A proline, set in a short loop between two glycines and beside a leucine, is the most distinctive residue of this site on a flavodoxin-like fold domain-containing protein from Pseudomonadota. An antibody Fv covers the loop and reaches the neighbouring helices and strands. All structures and binding effects here come from evaluating modelled interfaces, not from measurement.

The target sequence is: MTKTLVIVAHPDLENSRINAAWIDALSGLPGVTVHDLYEKYPSRVFDVEFEQGLVDEHDRIVLQFPFQWYSCPPLLKQWLDEVFTSGWAYGPNGHALEGRTLAIAVSTWSREADYQRDSRYGRSIEDLTSPFEVTALRVGMRYQPGFFLHSSGDYSDSELSENARQYQQFILEPY

The starting Fv is: VH: QVQLQESGPGLVKPSETLSLTCTVSGFSIDDDHWHWVRQAPGKGLEWLGVIYFDGITLYNTPFTSRLTISVDTSKNQFSLKLSSVTAADTAVYYCARFAVRGPDHWGQGTLVTVSS VL: EIVLTQSPDFQSVTPKEKVTITCRASQSVSIDLHWYQQKPDQSPKLLIKHADTLLSGIPSRFSGSGSGTDFTLTINSLEAEDAATYYCQQTWDAPITFGQGTKLEIK

Co-folded model of the target and the binder:
């Protein structure tokens, strides 16, 4: 069974409709581990050895976060910076991530149409999230196409429920 | 508020089929995964299986030939059928939703006795 | 199949004492180990998720620790209402399995 680690990074998850619904959709799934960085680390001081051990146990890593200033929340960035060390993730003897899969699951406030070359941002969502793709390539991971929900403020409860089911499929789908 | 309630016959004869229904309220059955767990008198908890939101099932190994879990979305219910029962199948049967955040939701349990 | 072995099977305990229950997995379950309390004629109640995360509304005298194969549930100052059977559960791999249970009685 593929082991999937979902790293959740939302600074105010209790008040997030989208990110909370995505986590709730993973209820009781064998082989899916949910790890909430803001809940686990209120002091923002990582146990790097523990985090590396947790990543080592999984075949696929999914980073789940809200888009904040065209990037991820600061604690997720800190996690990457501090956990993906030389001699583990890259550099001499840095082979721990080779062959694993990386994917992102991102909610955005702006509409899907705003992320086009001929529209508001002049960039696709894939362009704006390319630093995660490059991170995967640098450490020898395979990069899976991301899961995106745009216009996060505009969903009815029934539309959100349908999206959460699509998220479950995304998490369970082999890559 | 999510609530689960088991229903069905409390007595089943050996070699017949045990059939139970779990009624879900306060939550759409299409939005989660639903489990059956049993507990023989004086014994521990035994997981029977799960039905996923998409209708795919996963059963505990001893039950793969006898167990069927199914969903009726129009009634917001999921069901268990266990064929060819023996006295060893006498237990309290629970339906459950395992949560990632917050508390789990379990039915109150229903005793099913297998006796002639 | 991942076997969870709890220790002890049974313990008679004095109120205010510290109680420790262990759960050993036959192979690593990472942090996907959860603790339940079950009182007579009641359904199981989740206390601790992911080895060490205490659920809201659960008294702070309960705590959990461990990862991989060795896990511990601690009741720091036992109360009479804590007399129950305690189960560990793993969700790392299918089939989902429970420990055999640890029964605590007041004496």
């Amino acid at each position: 069974m593929t082991k999937t680690l979902v790293i959740v990074a939302h600074p105010d998850l209790e008040n997030s409709r989208i990110n909370a619904a995505w986590i709730d959709a993973l209820s009781g799934l064998p082989g899916v581990t949910v790890h909430d960085l803001y809940e686990k680390y209120p002091s923002r001081v990582f146990d790097v050895e523990f985090e590396q051990g947790l990543v080592d146990e999984h075949d696929r890593i999914v980073l789940q976060f809200p888009f904040q200033w065209y990037s991820c929340p600061p604690l997720l960035k800190q996690w990457l910076d501090e956990v993906f060390t030389s001699g583990w993730a890259y550099g001499p003897n840095g082979h721990a991530l080779e062959g694993r899969t990386l994917a992102i699951a991102v909610s955005t406030w702006s509409r899907e149409a705003d992320y086009q070359r001929d529209s508001r941002y002049g960039r696709s969502i894939e362009d704006l999230t390319s630093p995660f793709e490059v991170t995967a390539l640098r450490v020898g991971m395979r990069y899976q196409p991301g899961f995106f929900l745009h216009s996060s403020g505009d969903y009815s409860d029934s539309e959100l429920s349908e999206n959460a089911r699509q998220y479950q499929q995304f998490i369970l789908e082999p890559y | 508020q999510v609530q689960l309630q088991e229903s069905g016959p409390g007595l089943v004869k050996p070699s017949e089929t045990l059939s139970l229904t779990c009624t879900v309220s306060g939550f759409s059955i299409d939005d989660d995964h639903w489990h059956w767990v049993r507990q023989a008198p004086g014994k521990g908890l035994e997981w029977l299986g799960v039905i996923y939101f998409d209708g795919i099932t996963l059963y505990n190994t001893p039950f793969t030939s006898r167990l069927t879990i199914s969903v009726d979305t129009s009634k917001n219910q999921f069901s268990l059928k266990l064929s060819s029962v023996t006295a060893a199948d006498t237990a309290v049967y629970y339906c459950a939703r395992f949560a990632v955040r917050g508390p789990d939701h379990w039915g109150q349990g229903t005793l099913v006795t297998v006796s002639s | 199949e991942i076997v969870l072995t709890q220790s002890p099977d049974f313990q008679s305990v004095t109120p205010k004492e510290k109680v420790t229950i262990t759960c050993r997995a036959s192979q690593s379950v990472s942090i996907d180990l959860h603790w339940y309390q079950q009182k007579p004629d009641q359904s199981p109640k989740l206390l601790i998720k992911h080895a060490d995360t205490l659920l809201s509304g659960i008294p702070s005298r309960f705590s959990g620790s461990g990862s991989g194969t060795d896990f511990t549930l601690t009741i720091n100052s036992l109360e009479a209402e804590d007399a129950a059977t305690y189960y560990c559960q793993q969700t790392w791999d299918a089939p989902i399995t429970f420990g055999q249970g640890t029964k605590l009685e007041i004496k």

Numbering runs sequentially along each chain, not by an antibody scheme. Binder residues are marked VH or VL, and unmarked residues are the target's. Each variant is built on and compared with the incumbent, the best design so far.

The first change, VL I31L, alters an isoleucine resting against T33, F50 and L54. Predicted binding is much weaker. The variant cannot be placed reliably on the target, so its contacts are unknown, but since the two side chains match in size, this largely hydrophobic patch may be sensitive to branching.

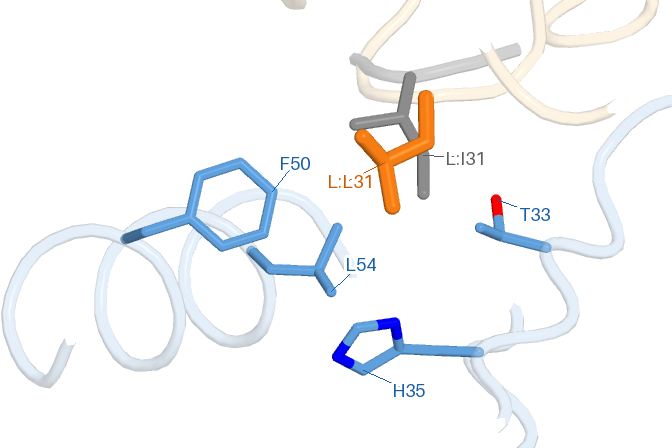
VL I31L beside T33, H35, F50 and L54, with the old side chain gray, the new one orange and target residues blue. In every panel, a dashed line is a polar contact in that particular model; only those that persist from model to model count as bonds in the text.

VH R101G removes an arginine that lies against A20 and I23 and forms a salt bridge with D24. The change is predicted to be harmless, and the starting design stays. Glycine only grazes I23 and S27, and some nearby contacts lapse, but VH R97 now pairs with D24, which may compensate.

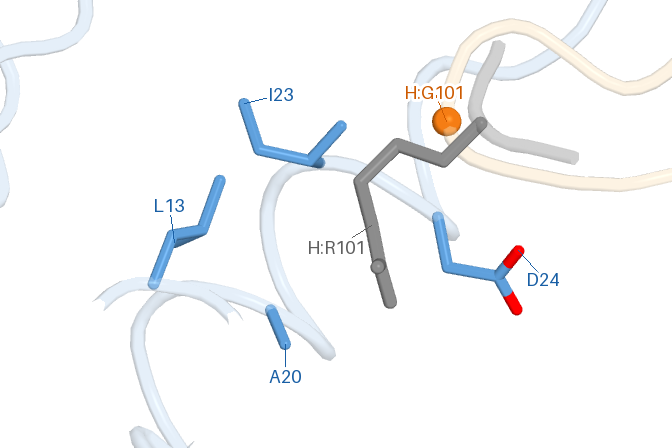
VH R101G with L13, A20, I23 and D24.

In CDR-H2, VH Y52L replaces a tyrosine that leans on L29. This variant is predicted to bind far better and becomes the incumbent. The leucine scarcely reaches L29, so the contacts do not explain the gain; perhaps the bulky ring hinders a close approach to the loop.

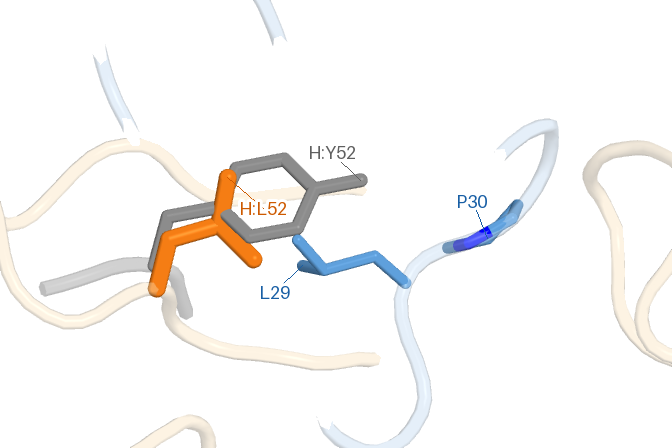
VH Y52L next to L29 and P30.

VL W92N exchanges a tryptophan that covers K3, E57 and H58, its backbone hydrogen-bonded to K3 and G31. The change is expected to reduce affinity and is dropped. Asparagine still bonds to K3 and G31 but loses the packing, suggesting that the broad ring surface matters.

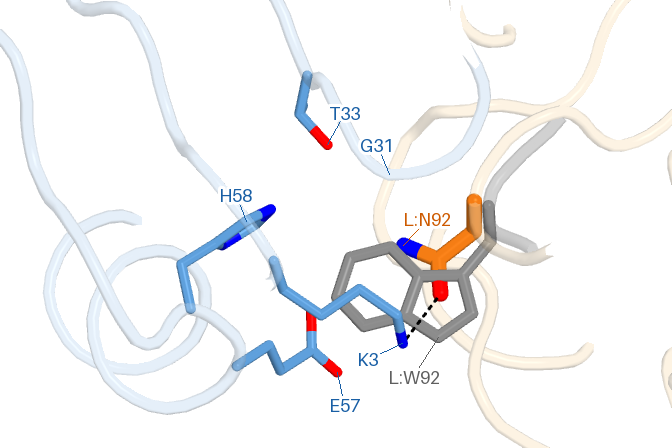
VL W92N among K3, G31, T33, E57 and H58.

VH F98A and VL I96Y together alter residues that sit on G28 and P30, respectively. Predicted binding is far weaker, and neither is kept. No dependable model of the complex emerges. A cavity over the glycine or crowding at the proline could be responsible, but the effects cannot be separated.

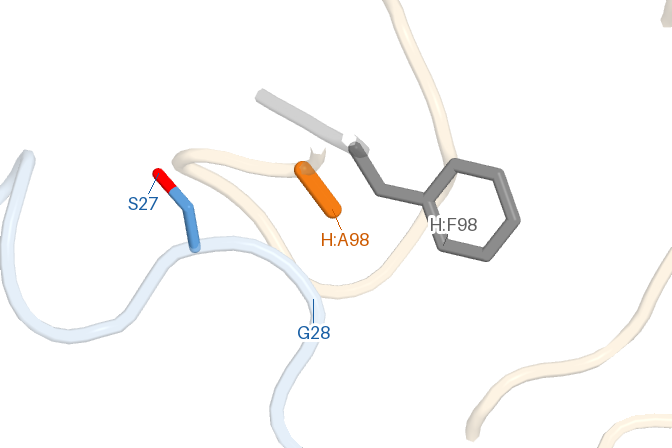
VH F98A near S27 and G28, with the variant laid onto the incumbent's pose.

Another pair, VL W92Y and VL I96F, changes the tryptophan over K3, E57 and H58 and the isoleucine on P30. The variant is predicted to bind worse and is set aside. Tyrosine contacts K3 and H58 and bonds to the E57 backbone, while phenylalanine spans G28 and P30. Hydrogen bonds from VH D30 to R165 and VL T91 to G31 disappear, so either ring may shift how the Fv sits.

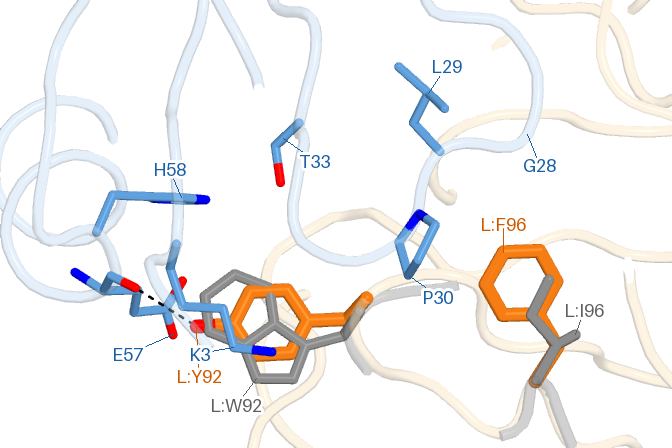
VL W92Y and VL I96F with K3, G28, P30, E57 and H58.

VH H33N replaces a CDR-H1 histidine that, in the incumbent, rests on L29. Predicted binding is stronger, and the change is carried forward. Asparagine hydrogen-bonds to Q168 and the backbones of A25 and S27, while VH H35 settles on G28 and VH L52 on L29. A compact amide, able to donate and accept hydrogen bonds, appears to suit this exposed main chain.

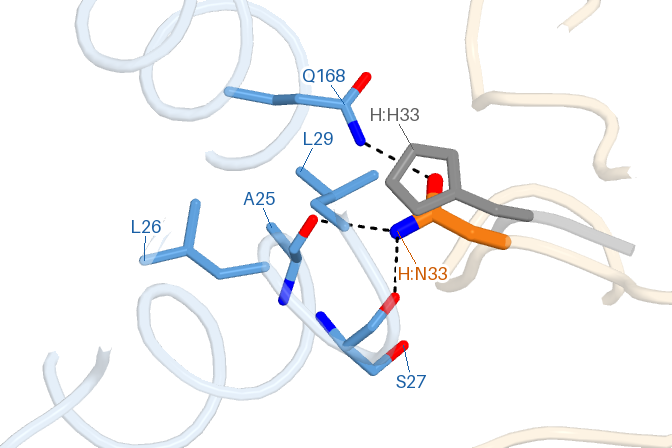
VH H33N amid A25, L26, S27, L29 and Q168.

VH D54E lengthens an aspartate that only brushes R165 and Q169. Expected affinity is essentially unchanged, so the aspartate stays. Glutamate reaches R165 to form a salt bridge, but the backbone bond between VH F98 and G28 is lost, possibly cancelling the benefit.

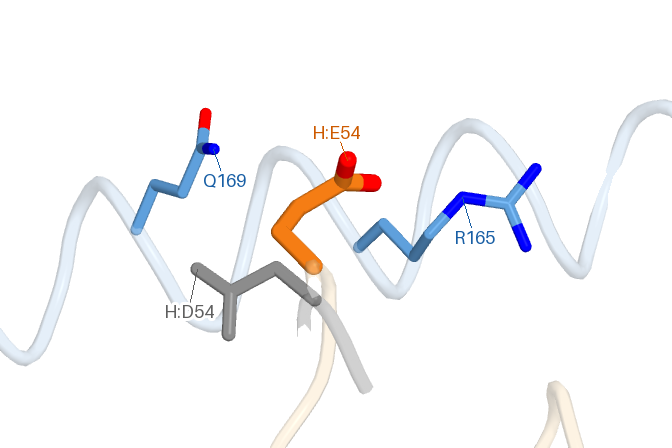
VH D54E beside R165 and Q169.

VH F53L and VL T53I change a phenylalanine lying across A25, A164, R165 and Q168 and a threonine touching E39. Together they are expected to enhance affinity, and both enter the incumbent. Leucine keeps the ring's partners and adds a backbone hydrogen bond to Q168; isoleucine reaches K40 as well as E39. Improved fit at either place may outweigh the hydrogen bonds lost to S27, G28 and G31, though neither change can be credited alone.

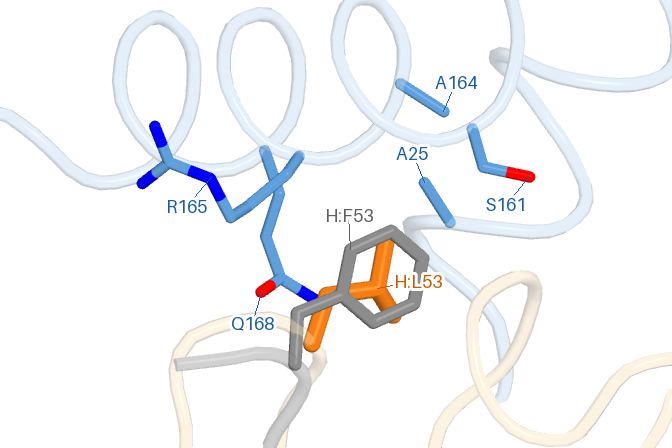
VH F53L with A25, S161, A164, R165 and Q168.

VH L58I moves the branch point of a leucine that contacts P30. The variant is predicted to bind about as well, and the incumbent stands. Isoleucine makes only glancing contact with the proline, which suggests that packing from this position contributes little.

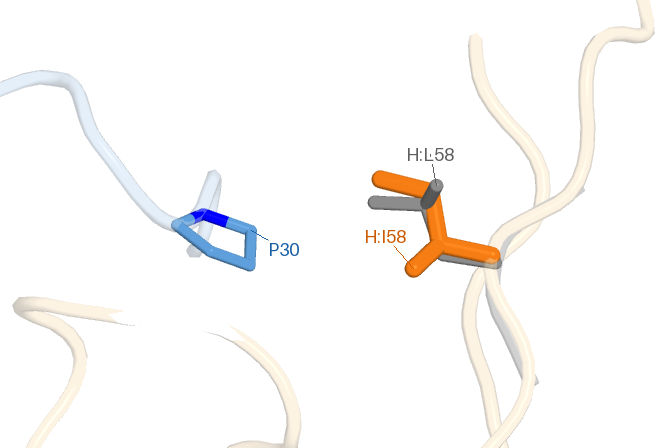
VH L58I next to P30.

VH R101L is combined with VL D52E. The arginine engages A20, I23 and D24, and the aspartate pairs with K40. The combination is predicted to be harmful and is discarded. Glutamate retains the K40 bridge, while leucine meets L13, A20 and I23 but gives up the D24 bridge and a bond to the A20 backbone. Because glycine is tolerated here, losing the arginine seems an insufficient explanation.

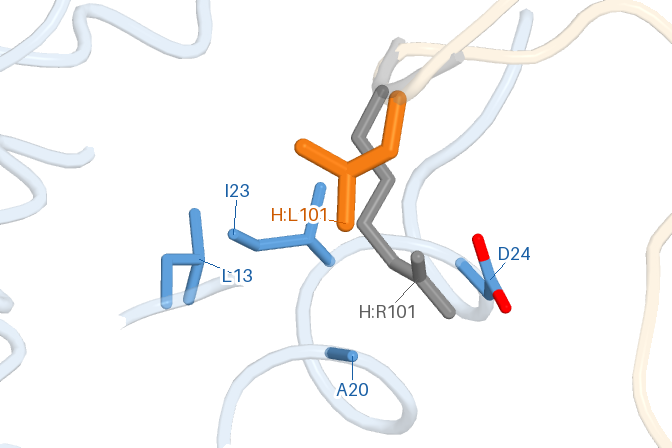
VH R101L with L13, A20, I23 and D24.

VL D52E alone extends the acid paired with K40. Predicted binding holds level, and the change is not adopted. The salt bridge persists, so either length apparently serves. The preceding loss therefore probably involves VH R101L, perhaps because a nonpolar side chain sits poorly beside D24.

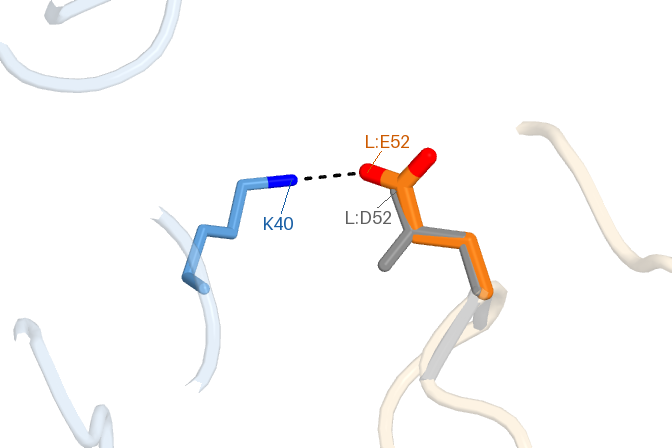
VL D52E facing K40.

VH D32N and VL A94W neutralize an aspartate close to the like-charged D24 and enlarge an alanine on P30. The pair is predicted to be harmless but offers no gain, leaving the incumbent in place. Asparagine hardly contacts D24, and tryptophan stays on P30. Any relief of repulsion may be offset by contacts that other binder residues lose with S27, L29 and P30.

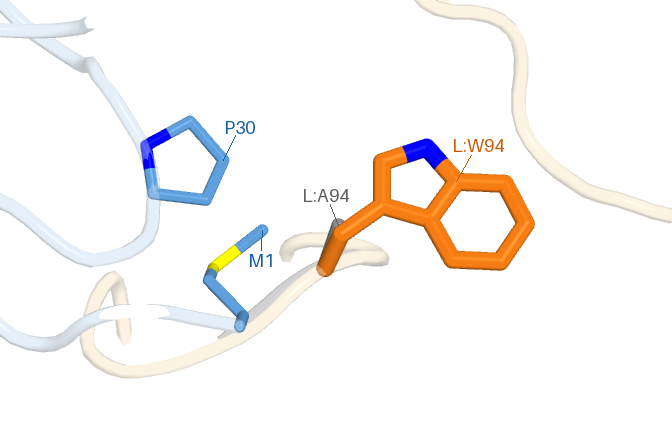
VL A94W near M1 and P30.

VH N33D puts a charge on the residue that touches L29 and bonds to A25, S27 and Q168. It is expected to reduce affinity sharply, and asparagine is retained. The complex cannot be modelled with confidence. Aspartate's side chain cannot donate hydrogen bonds, and its charge is plausibly unwelcome among backbone carbonyls near D24.

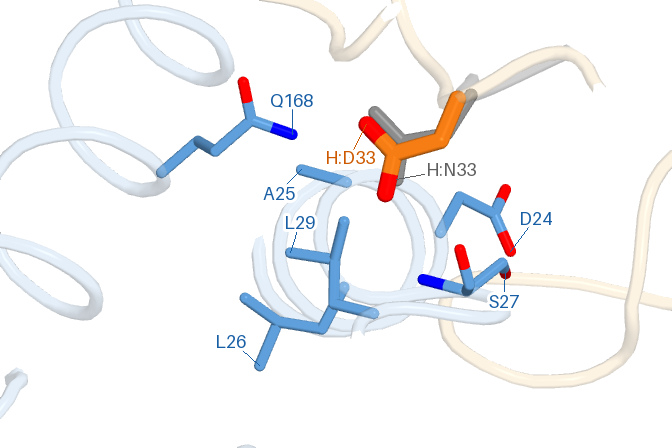
VH N33D laid onto the incumbent's pose, with D24, A25, S27, L29 and Q168.

The best design overall carries VH H33N, VH Y52L, VH F53L and VL T53I, and is predicted to bind far better than the start. Its sequence is: VH: QVQLQESGPGLVKPSETLSLTCTVSGFSIDDDNWHWVRQAPGKGLEWLGVILLDGITLYNTPFTSRLTISVDTSKNQFSLKLSSVTAADTAVYYCARFAVRGPDHWGQGTLVTVSS VL: EIVLTQSPDFQSVTPKEKVTITCRASQSVSIDLHWYQQKPDQSPKLLIKHADILLSGIPSRFSGSGSGTDFTLTINSLEAEDAATYYCQQTWDAPITFGQGTKLEIK

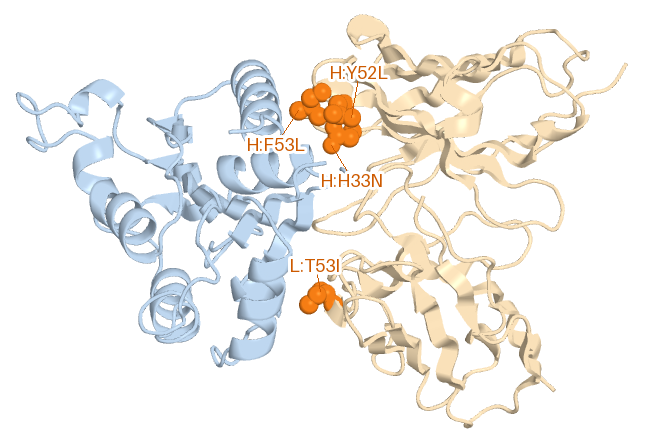
The final complex, with the target pale blue, the binder pale orange and side chains that differ from the start as orange spheres.

The predictions favor a binder fitted closely around the stretch from A25 to G31, with a neutral amide at VH 33 for the target's backbone and leucine rather than tyrosine at VH 52 beside L29. They favor isoleucine at VL 31 against T33, F50 and L54, tryptophan at VL 92 over K3, E57 and H58, and, as a pair, aliphatic residues at VH 53 and VL 53. VH F98 and VL I96 are best left on G28 and P30, although the evidence comes only from paired changes. Longer acids at VH 54 or VL 52 bring no predicted gain, and VH 101 tolerates glycine. The changes to avoid are negative charge at VH 33, leucine at VL 31, a smaller residue at VL 92 and, less certainly, rings at VL 96 or leucine at VH 101.